Client: How does a minibinder grip a site made of strands and loops, where glycines leave backbone exposed among hydrophobic and basic side chains? My target is a META domain-containing protein from Spirosoma.

Target: MNRLTVMRQFLLSTVVGLALMGCTQNQVDPADQAPSATIQAMRASFGSLEGNWLLSNYKHSPLPASQQNRATLVLTKQADDALQLGGRSFINHYGGSFSLDETKGLLVSTDPLISTKMGGSTEDMQAETTYYNLLTKVTYFELPSDGQLELYTGPKEDRDTEVLYFTKK

Starting binder: LPRLRKEDIDEEALKEQLGIPEDAEVDPLGIYEVEESDEYTAYIVRFRLRDADGEEEEGYFAVRVRDGKQIFRPMEYVGEDDD

This is the structural model for those sequences.
Amino acid sequence: MNRLTVMRQFLLSTVVGLALMGCTQNQVDPADQAPSATIQAMRASFGSLEGNWLLSNYKHSPLPASQQNRATLVLTKQADDALQLGGRSFINHYGGSFSLDETKGLLVSTDPLISTKMGGSTEDMQAETTYYNLLTKVTYFELPSDGQLELYTGPKEDRDTEVLYFTKK
Amino acid sequence: LPRLRKEDIDEEALKEQLGIPEDAEVDPLGIYEVEESDEYTAYIVRFRLRDADGEEEEGYFAVRVRDGKQIFRPMEYVGEDDD
Repeated sequence: MNRLTVMRQFLLSTVVGLALMGCTQNQVDPADQAPSATIQAMRASFGSLEGNWLLSNYKHSPLPASQQNRATLVLTKQADDALQLGGRSFINHYGGSFSLDETKGLLVSTDPLISTKMGGSTEDMQAETTYYNLLTKVTYFELPSDGQLELYTGPKEDRDTEVLYFTKK
Repeated sequence: LPRLRKEDIDEEALKEQLGIPEDAEVDPLGIYEVEESDEYTAYIVRFRLRDADGEEEEGYFAVRVRDGKQIFRPMEYVGEDDD
């Protein structure tokens, strides 16, 4: 008598438990949810990118002291998901754009960079070419503290991802 | 602090400095600031050019503004001038 009553009670509890887990897991369509916490955080901080920035260094290819804090990056909001970019690299003035891909949560360079065509020293011309190449590969950003900007040229988890370090001017 | 406006662009100086024919029509389409320093402010301008034959093209130029003077330089897409 008691063992059969306990088994029936145990089976009812198991059925109720499975029904609750099944309902909660299968009722949510990802297409109907708000963007992920990462996308929302990126969107919320996107406006904080606006400003005038100085290139201080790279993560993997250190700039010599003579090249630190020379290149500028001016970011100007054009829309909720679009920035105009520009500045002076090591020699030339340049322009371009970033957009936020909400589906992927990535920055995307939407057009080729444009640049003036002044010449300089071999060292400065190489630095400028490197800067333009890296800038066009940017896919992710972080604002680790007030006045600090990091632009990632690939996945943050990849040890080989180059990073551009900026300080606010 | 006053920003450069489309009507502030010295079209005569622009044409002279960039070698644009005087009978061409230059229409600024957009302006944005790319450098502010103690000596000058620099802008990039997107423009449409219509020549005397009615042929249209779009391009970009940089302008530096210093003491009311405007200095213009042509701009090109990076990686398209290696011929």

Consultant: It has to cover nonpolar surface while giving buried polar groups partners. All structures and binding outcomes here come from computation, not laboratory measurement. In the starting model, the binder's first strand lies across target Q84, G86, G87, R88 and H93, while binder loop residues 75 to 78 follow target P112 to K117. Edit positions always refer to the binder.

Client: What does R73D do?

Consultant: It is computed to be strongly unfavorable. R73, on the fourth strand, rests against target M118, and with aspartate the complex cannot be modelled reliably. Shortening the side chain or reversing its charge could be responsible.

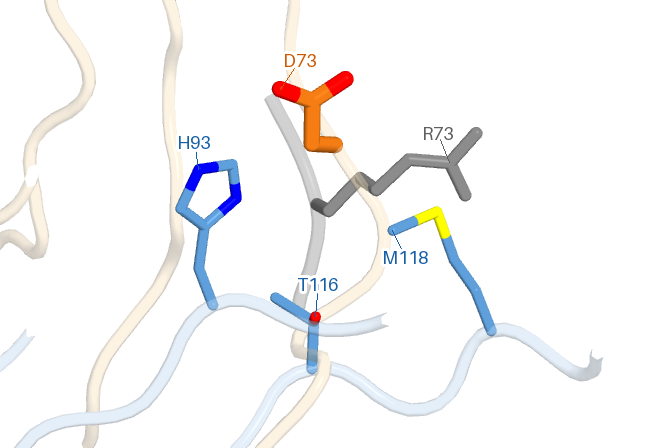
R73D near target H93, T116 and M118, with the old side chain gray, the new one orange and target residues blue. Dashes in these pictures mark polar contacts in a single prediction; the text counts only contacts that most of the models share.

Client: And M75Q, in the loop?

Consultant: This too is computed to be very unfavorable. Methionine nestles among target Y94, I114, S115 and T116, whereas the glutamine candidate finds no dependable placement. The lengths are similar, so burying a polar amide is the likely problem.

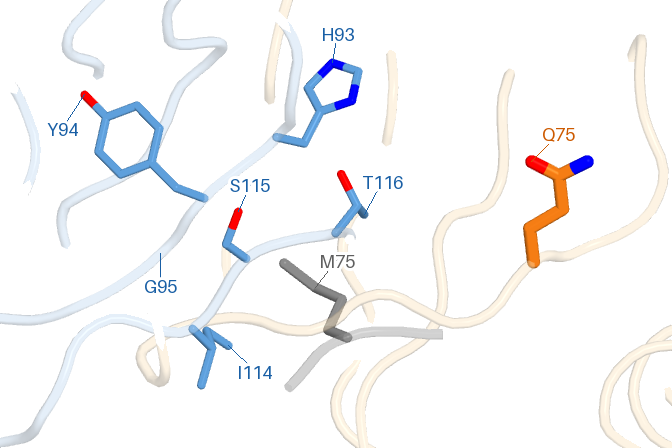
M75Q beside target Y94, I114, S115 and T116, overlaid on the earlier pose.

Client: What about Y32I+V34L+E35Y, all on the first strand?

Consultant: The combination is computed to be unfavorable. Position 32 now only grazes target Q84, and L34 leaves target G86, G87 and H93 to brush V74. Y35 lies against target T72, R88 and H93, but lacks the glutamate's hydrogen bond to H93. The binder shifts, its R64 bonding to that histidine instead, and no single edit can be blamed.

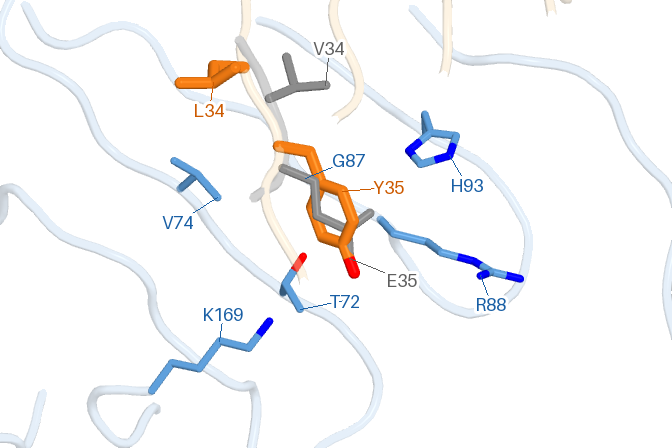
V34L+E35Y with target T72, V74, G87, R88 and H93.

Client: V34T on its own?

Consultant: The effect is computed to be strongly unfavorable. Threonine keeps target G87 and H93 and adds a hydrogen bond to H93, but loses G86. The binder moves, and despite new contacts from its I31 and Y32, the bonds from binder E35 to target H93 and binder Y40 to target R88 disappear. Threonine is shaped like valine, so polarity is the probable cause.

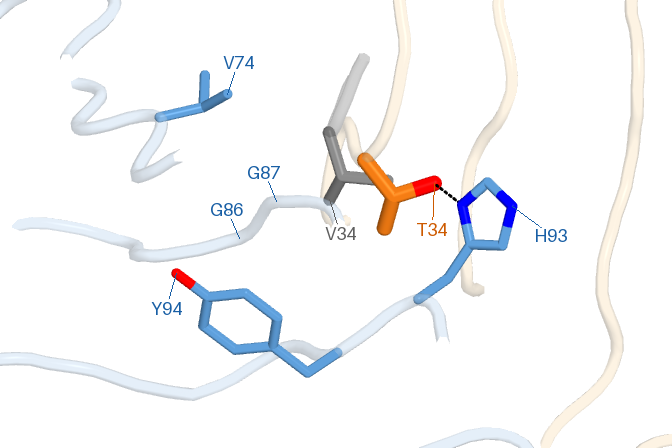
V34T beside target G86, G87 and H93.

Client: How does M75N fare?

Consultant: It is computed to be highly unfavorable, with no trustworthy bound arrangement. Both amides fare poorly where methionine meets target Y94 and I114, suggesting that this spot needs a nonpolar side chain.

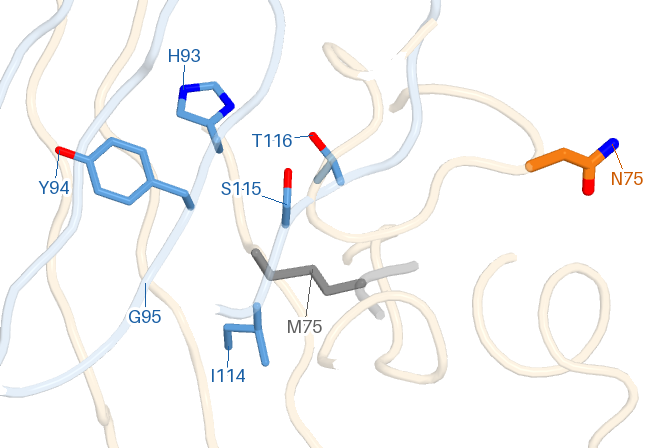
M75N near target Y94, I114, S115 and T116, overlaid on the earlier pose.

Client: Take E35R+E36R+V78I.

Consultant: Together they are computed to be strongly unfavorable, and the model cannot settle on a complex. Before, E35 touched target R88 and bonded to H93, E36 had no lasting contact, and V78 met target L113 and Y132. Arginines near R88 might be repelled, or isoleucine might crowd the loop; these effects cannot be separated. The starting design remains the current lead.

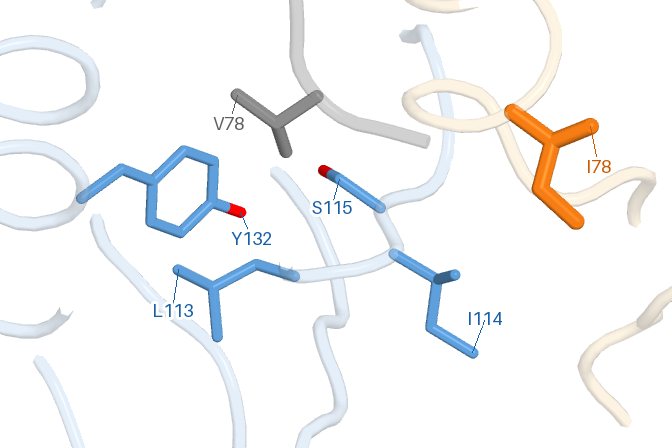
V78I near target L113, I114, S115 and Y132, overlaid on the earlier pose.

Client: What happens with Y32F?

Consultant: It is computed to be favorable, and this candidate becomes the current lead. Tyrosine leaned on target Q84, while phenylalanine spreads over V74, T76, Q84, L85 and G86. Without a hydroxyl needing water or a bonding partner, the ring can presumably settle further onto the strands.

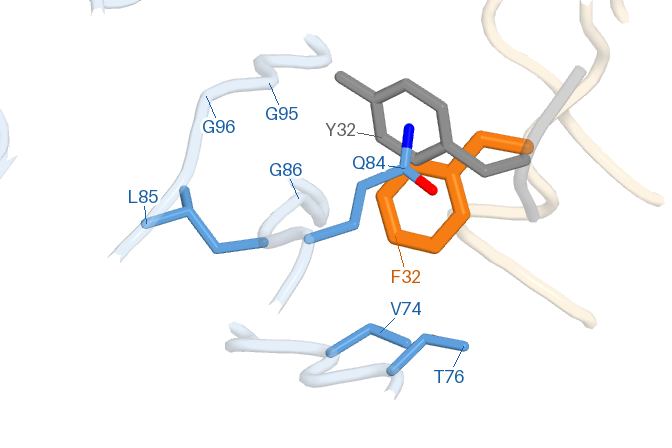
Y32F with target V74, T76, Q84, L85 and G86.

Client: Suppose we add V26A+T41I+D83N.

Consultant: The set is computed to be neutral and is not kept. None of these positions holds a steady target contact, before or after. Binder Y40 loses its contact with target H93, at no evident cost.

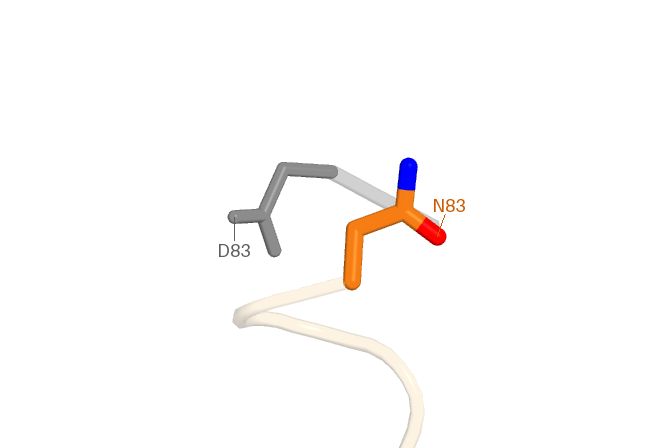
D83N, with no target residue close enough to draw.

Client: And E35D, which keeps the charge?

Consultant: That edit is computed to be unfavorable. In the current lead, E35 forms a salt bridge with target R88 and a hydrogen bond to H93. Aspartate retains the histidine but loses the arginine, probably because it is one methylene shorter.

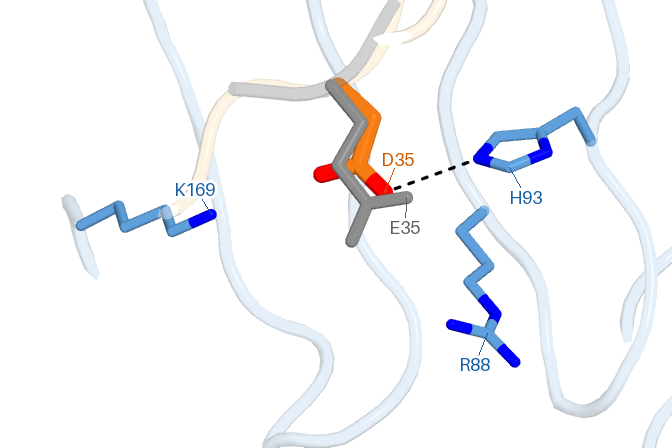
E35D with target R88, H93 and K169.

Client: What does Y60F change?

Consultant: It is computed to be neutral, so the current lead stands. The pose shifts, but either ring on this third strand lies against target I114. The hydroxyl appears to contribute little.

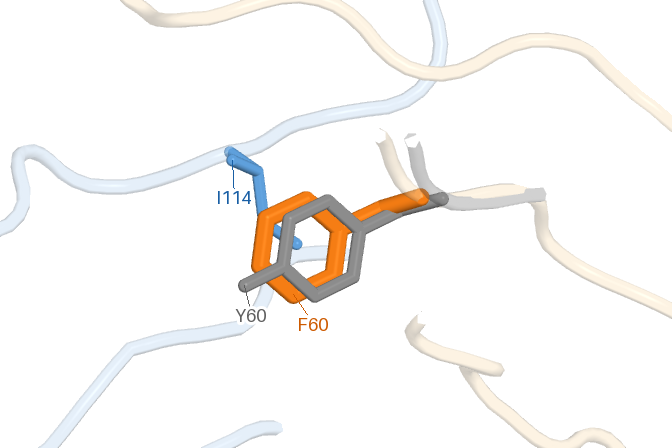
Y60F beside target I114.

Client: How about I44V, on the second strand?

Consultant: This is also computed to be neutral and is left out. Isoleucine contacts target Y94, while valine only skims Y94 and I114. That contact seems to be a minor one.

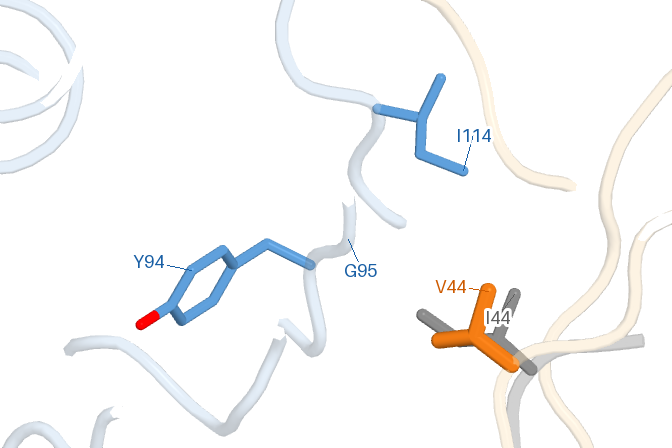
I44V near target Y94, G95 and I114.

Client: What comes of V34I+A62L+E76H?

Consultant: The trio is computed to be favorable and joins Y32F in the current lead. I34 covers target G86, G87 and H93, as valine did. Alanine at 62 hardly reached target T116, whereas leucine meets both T116 and H93. H76 keeps the backbone hydrogen bond to target S115 and the contact with K117. Added nonpolar burial may outweigh losing the salt bridge from binder E35 to target R88 and binder A42's contact with H93, but no edit can be credited individually.

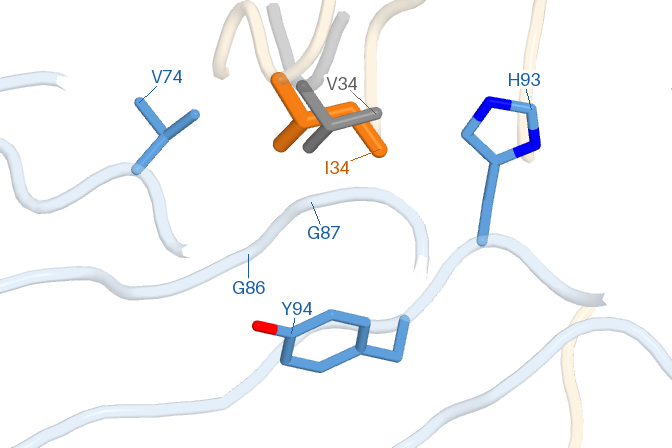
V34I with target G86, G87 and H93.

Client: From there, F32L+Y60W+H76Q?

Consultant: That candidate is computed to be unfavorable. L32 keeps target T76, Q84 and L85 but gives up V74 and G86. W60 still meets target I114, and Q76 preserves the histidine's contacts. The binder shifts, and its Y40 leaves target H93. Reduced coverage at 32 is a plausible cause, though the bulkier tryptophan or the glutamine could contribute.

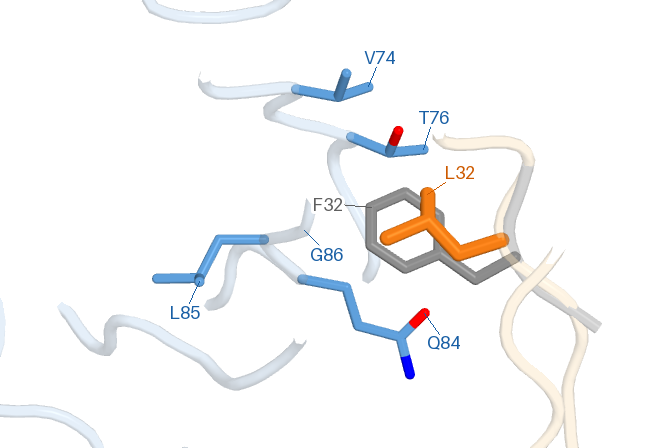
F32L with target V74, T76, Q84, L85 and G86.

Client: And E35N+A42S+R73V?

Consultant: These edits are computed to be unfavorable as a group. N35 loses the hydrogen bond to target H93 and only brushes V74 and K169. S42, like alanine, scarcely reaches H93, while V73 sits closer against target T116 than arginine did. The pose changes, and binder Y40 lets go of target R88 and H93. Disrupting that polar cluster may explain the result.

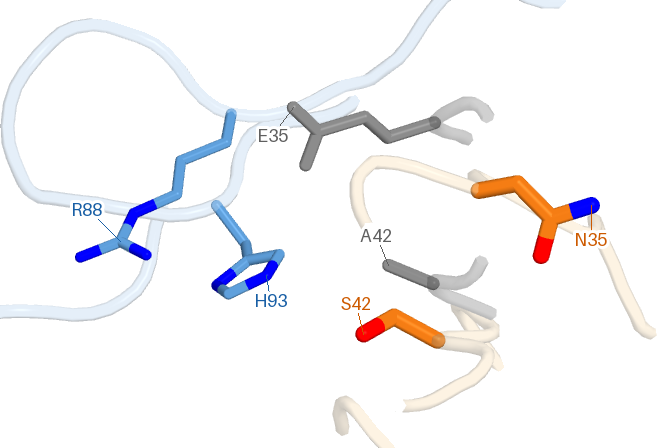
E35N+A42S near target R88 and H93.

Client: Does Y60F behave differently in the current lead?

Consultant: Again it is computed to be neutral. The ring stays against target I114, and a salt bridge appears between binder D82 and target K117 without any clear benefit. Tyrosine stays.

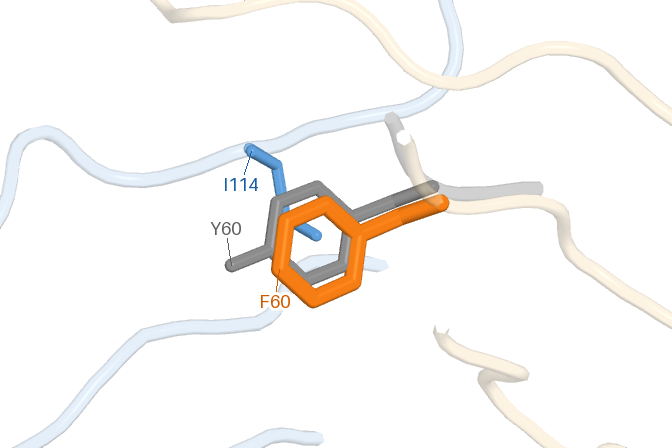
Y60F next to target I114.

Client: What about its neighbor, G59A?

Consultant: Adding the methyl group is computed to be neutral, and the edit is not retained. Neither glycine nor alanine makes a persistent contact with the target.

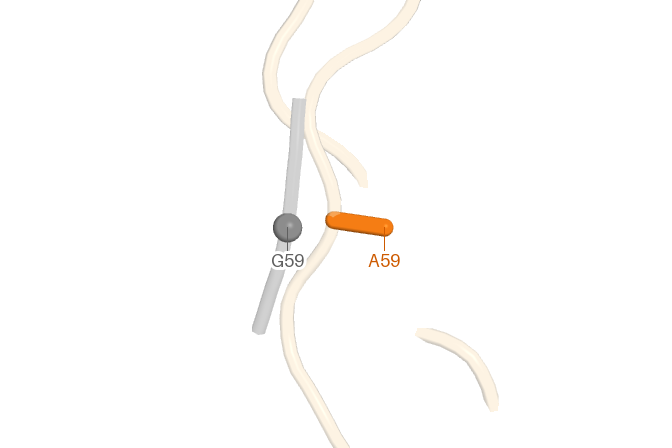
G59A, with no target residue near enough to show.

Client: And A24T+A42V+Y60F?

Consultant: Overall, the combination is computed to be neutral, leaving the current lead unchanged. Position 24 stays off the interface, F60 keeps target I114, and V42 contacts target H93 more fully than alanine. The binder shifts, its D82 pairing with target K117 while its Y40 loses R88 and H93. Gains and losses may cancel.

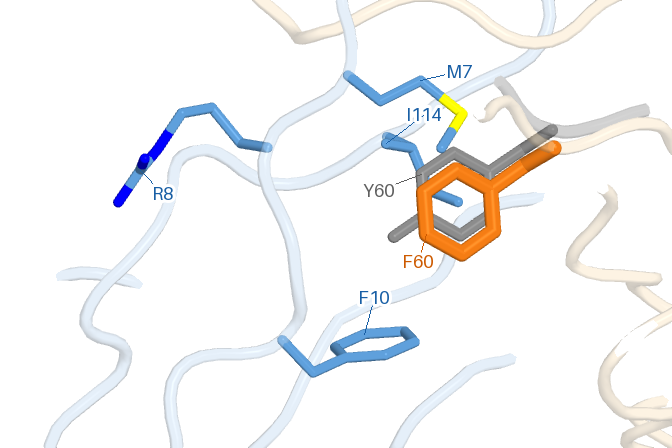
Y60F with target I114, M7, R8 and F10.

Client: Which design comes out best?

Consultant: The one carrying Y32F+V34I+A62L+E76H. It is computed to be much more favorable than the start, with a confidently modelled interface.

Final binder: LPRLRKEDIDEEALKEQLGIPEDAEVDPLGIFEIEESDEYTAYIVRFRLRDADGEEEEGYFLVRVRDGKQIFRPMHYVGEDDD

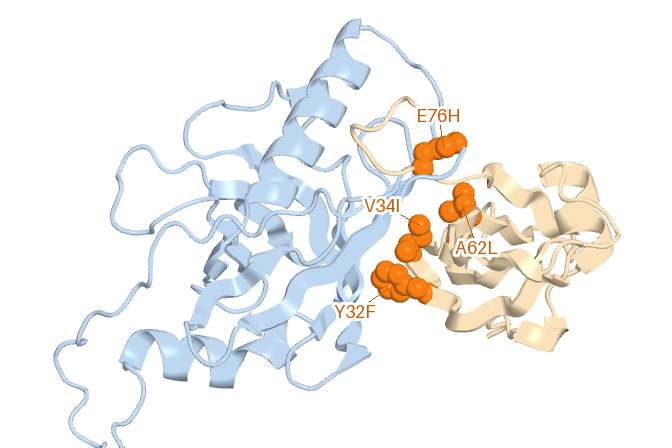
The final complex, target pale blue and binder pale orange, with side chains that differ from the start as orange spheres.

Client: So what does this target want from a binder?

Consultant: The predictions favor nonpolar cover over the target's strands: phenylalanine at binder 32 across V74 to G86, and isoleucine or valine at 34 over G86, G87 and H93. Leucine at 62, against target H93 and T116, fits the pattern, although it never appears as a lone edit. At the polar edge, they favor glutamate at 35 bonding to target H93, with binder Y40 bonding to target R88.

Along the target's loop, they favor methionine at binder 75 and accept either tyrosine or phenylalanine at 60 against target I114. Binder Y77 lies against target P112 and I114, while the backbones of binder 76 and 78 bond to target S115 and L113.

They argue against amides at binder 75, threonine at 34, and aspartate at 35 or 73. An extra hydrogen bond or salt bridge does not by itself raise predicted binding, especially when it displaces existing contacts.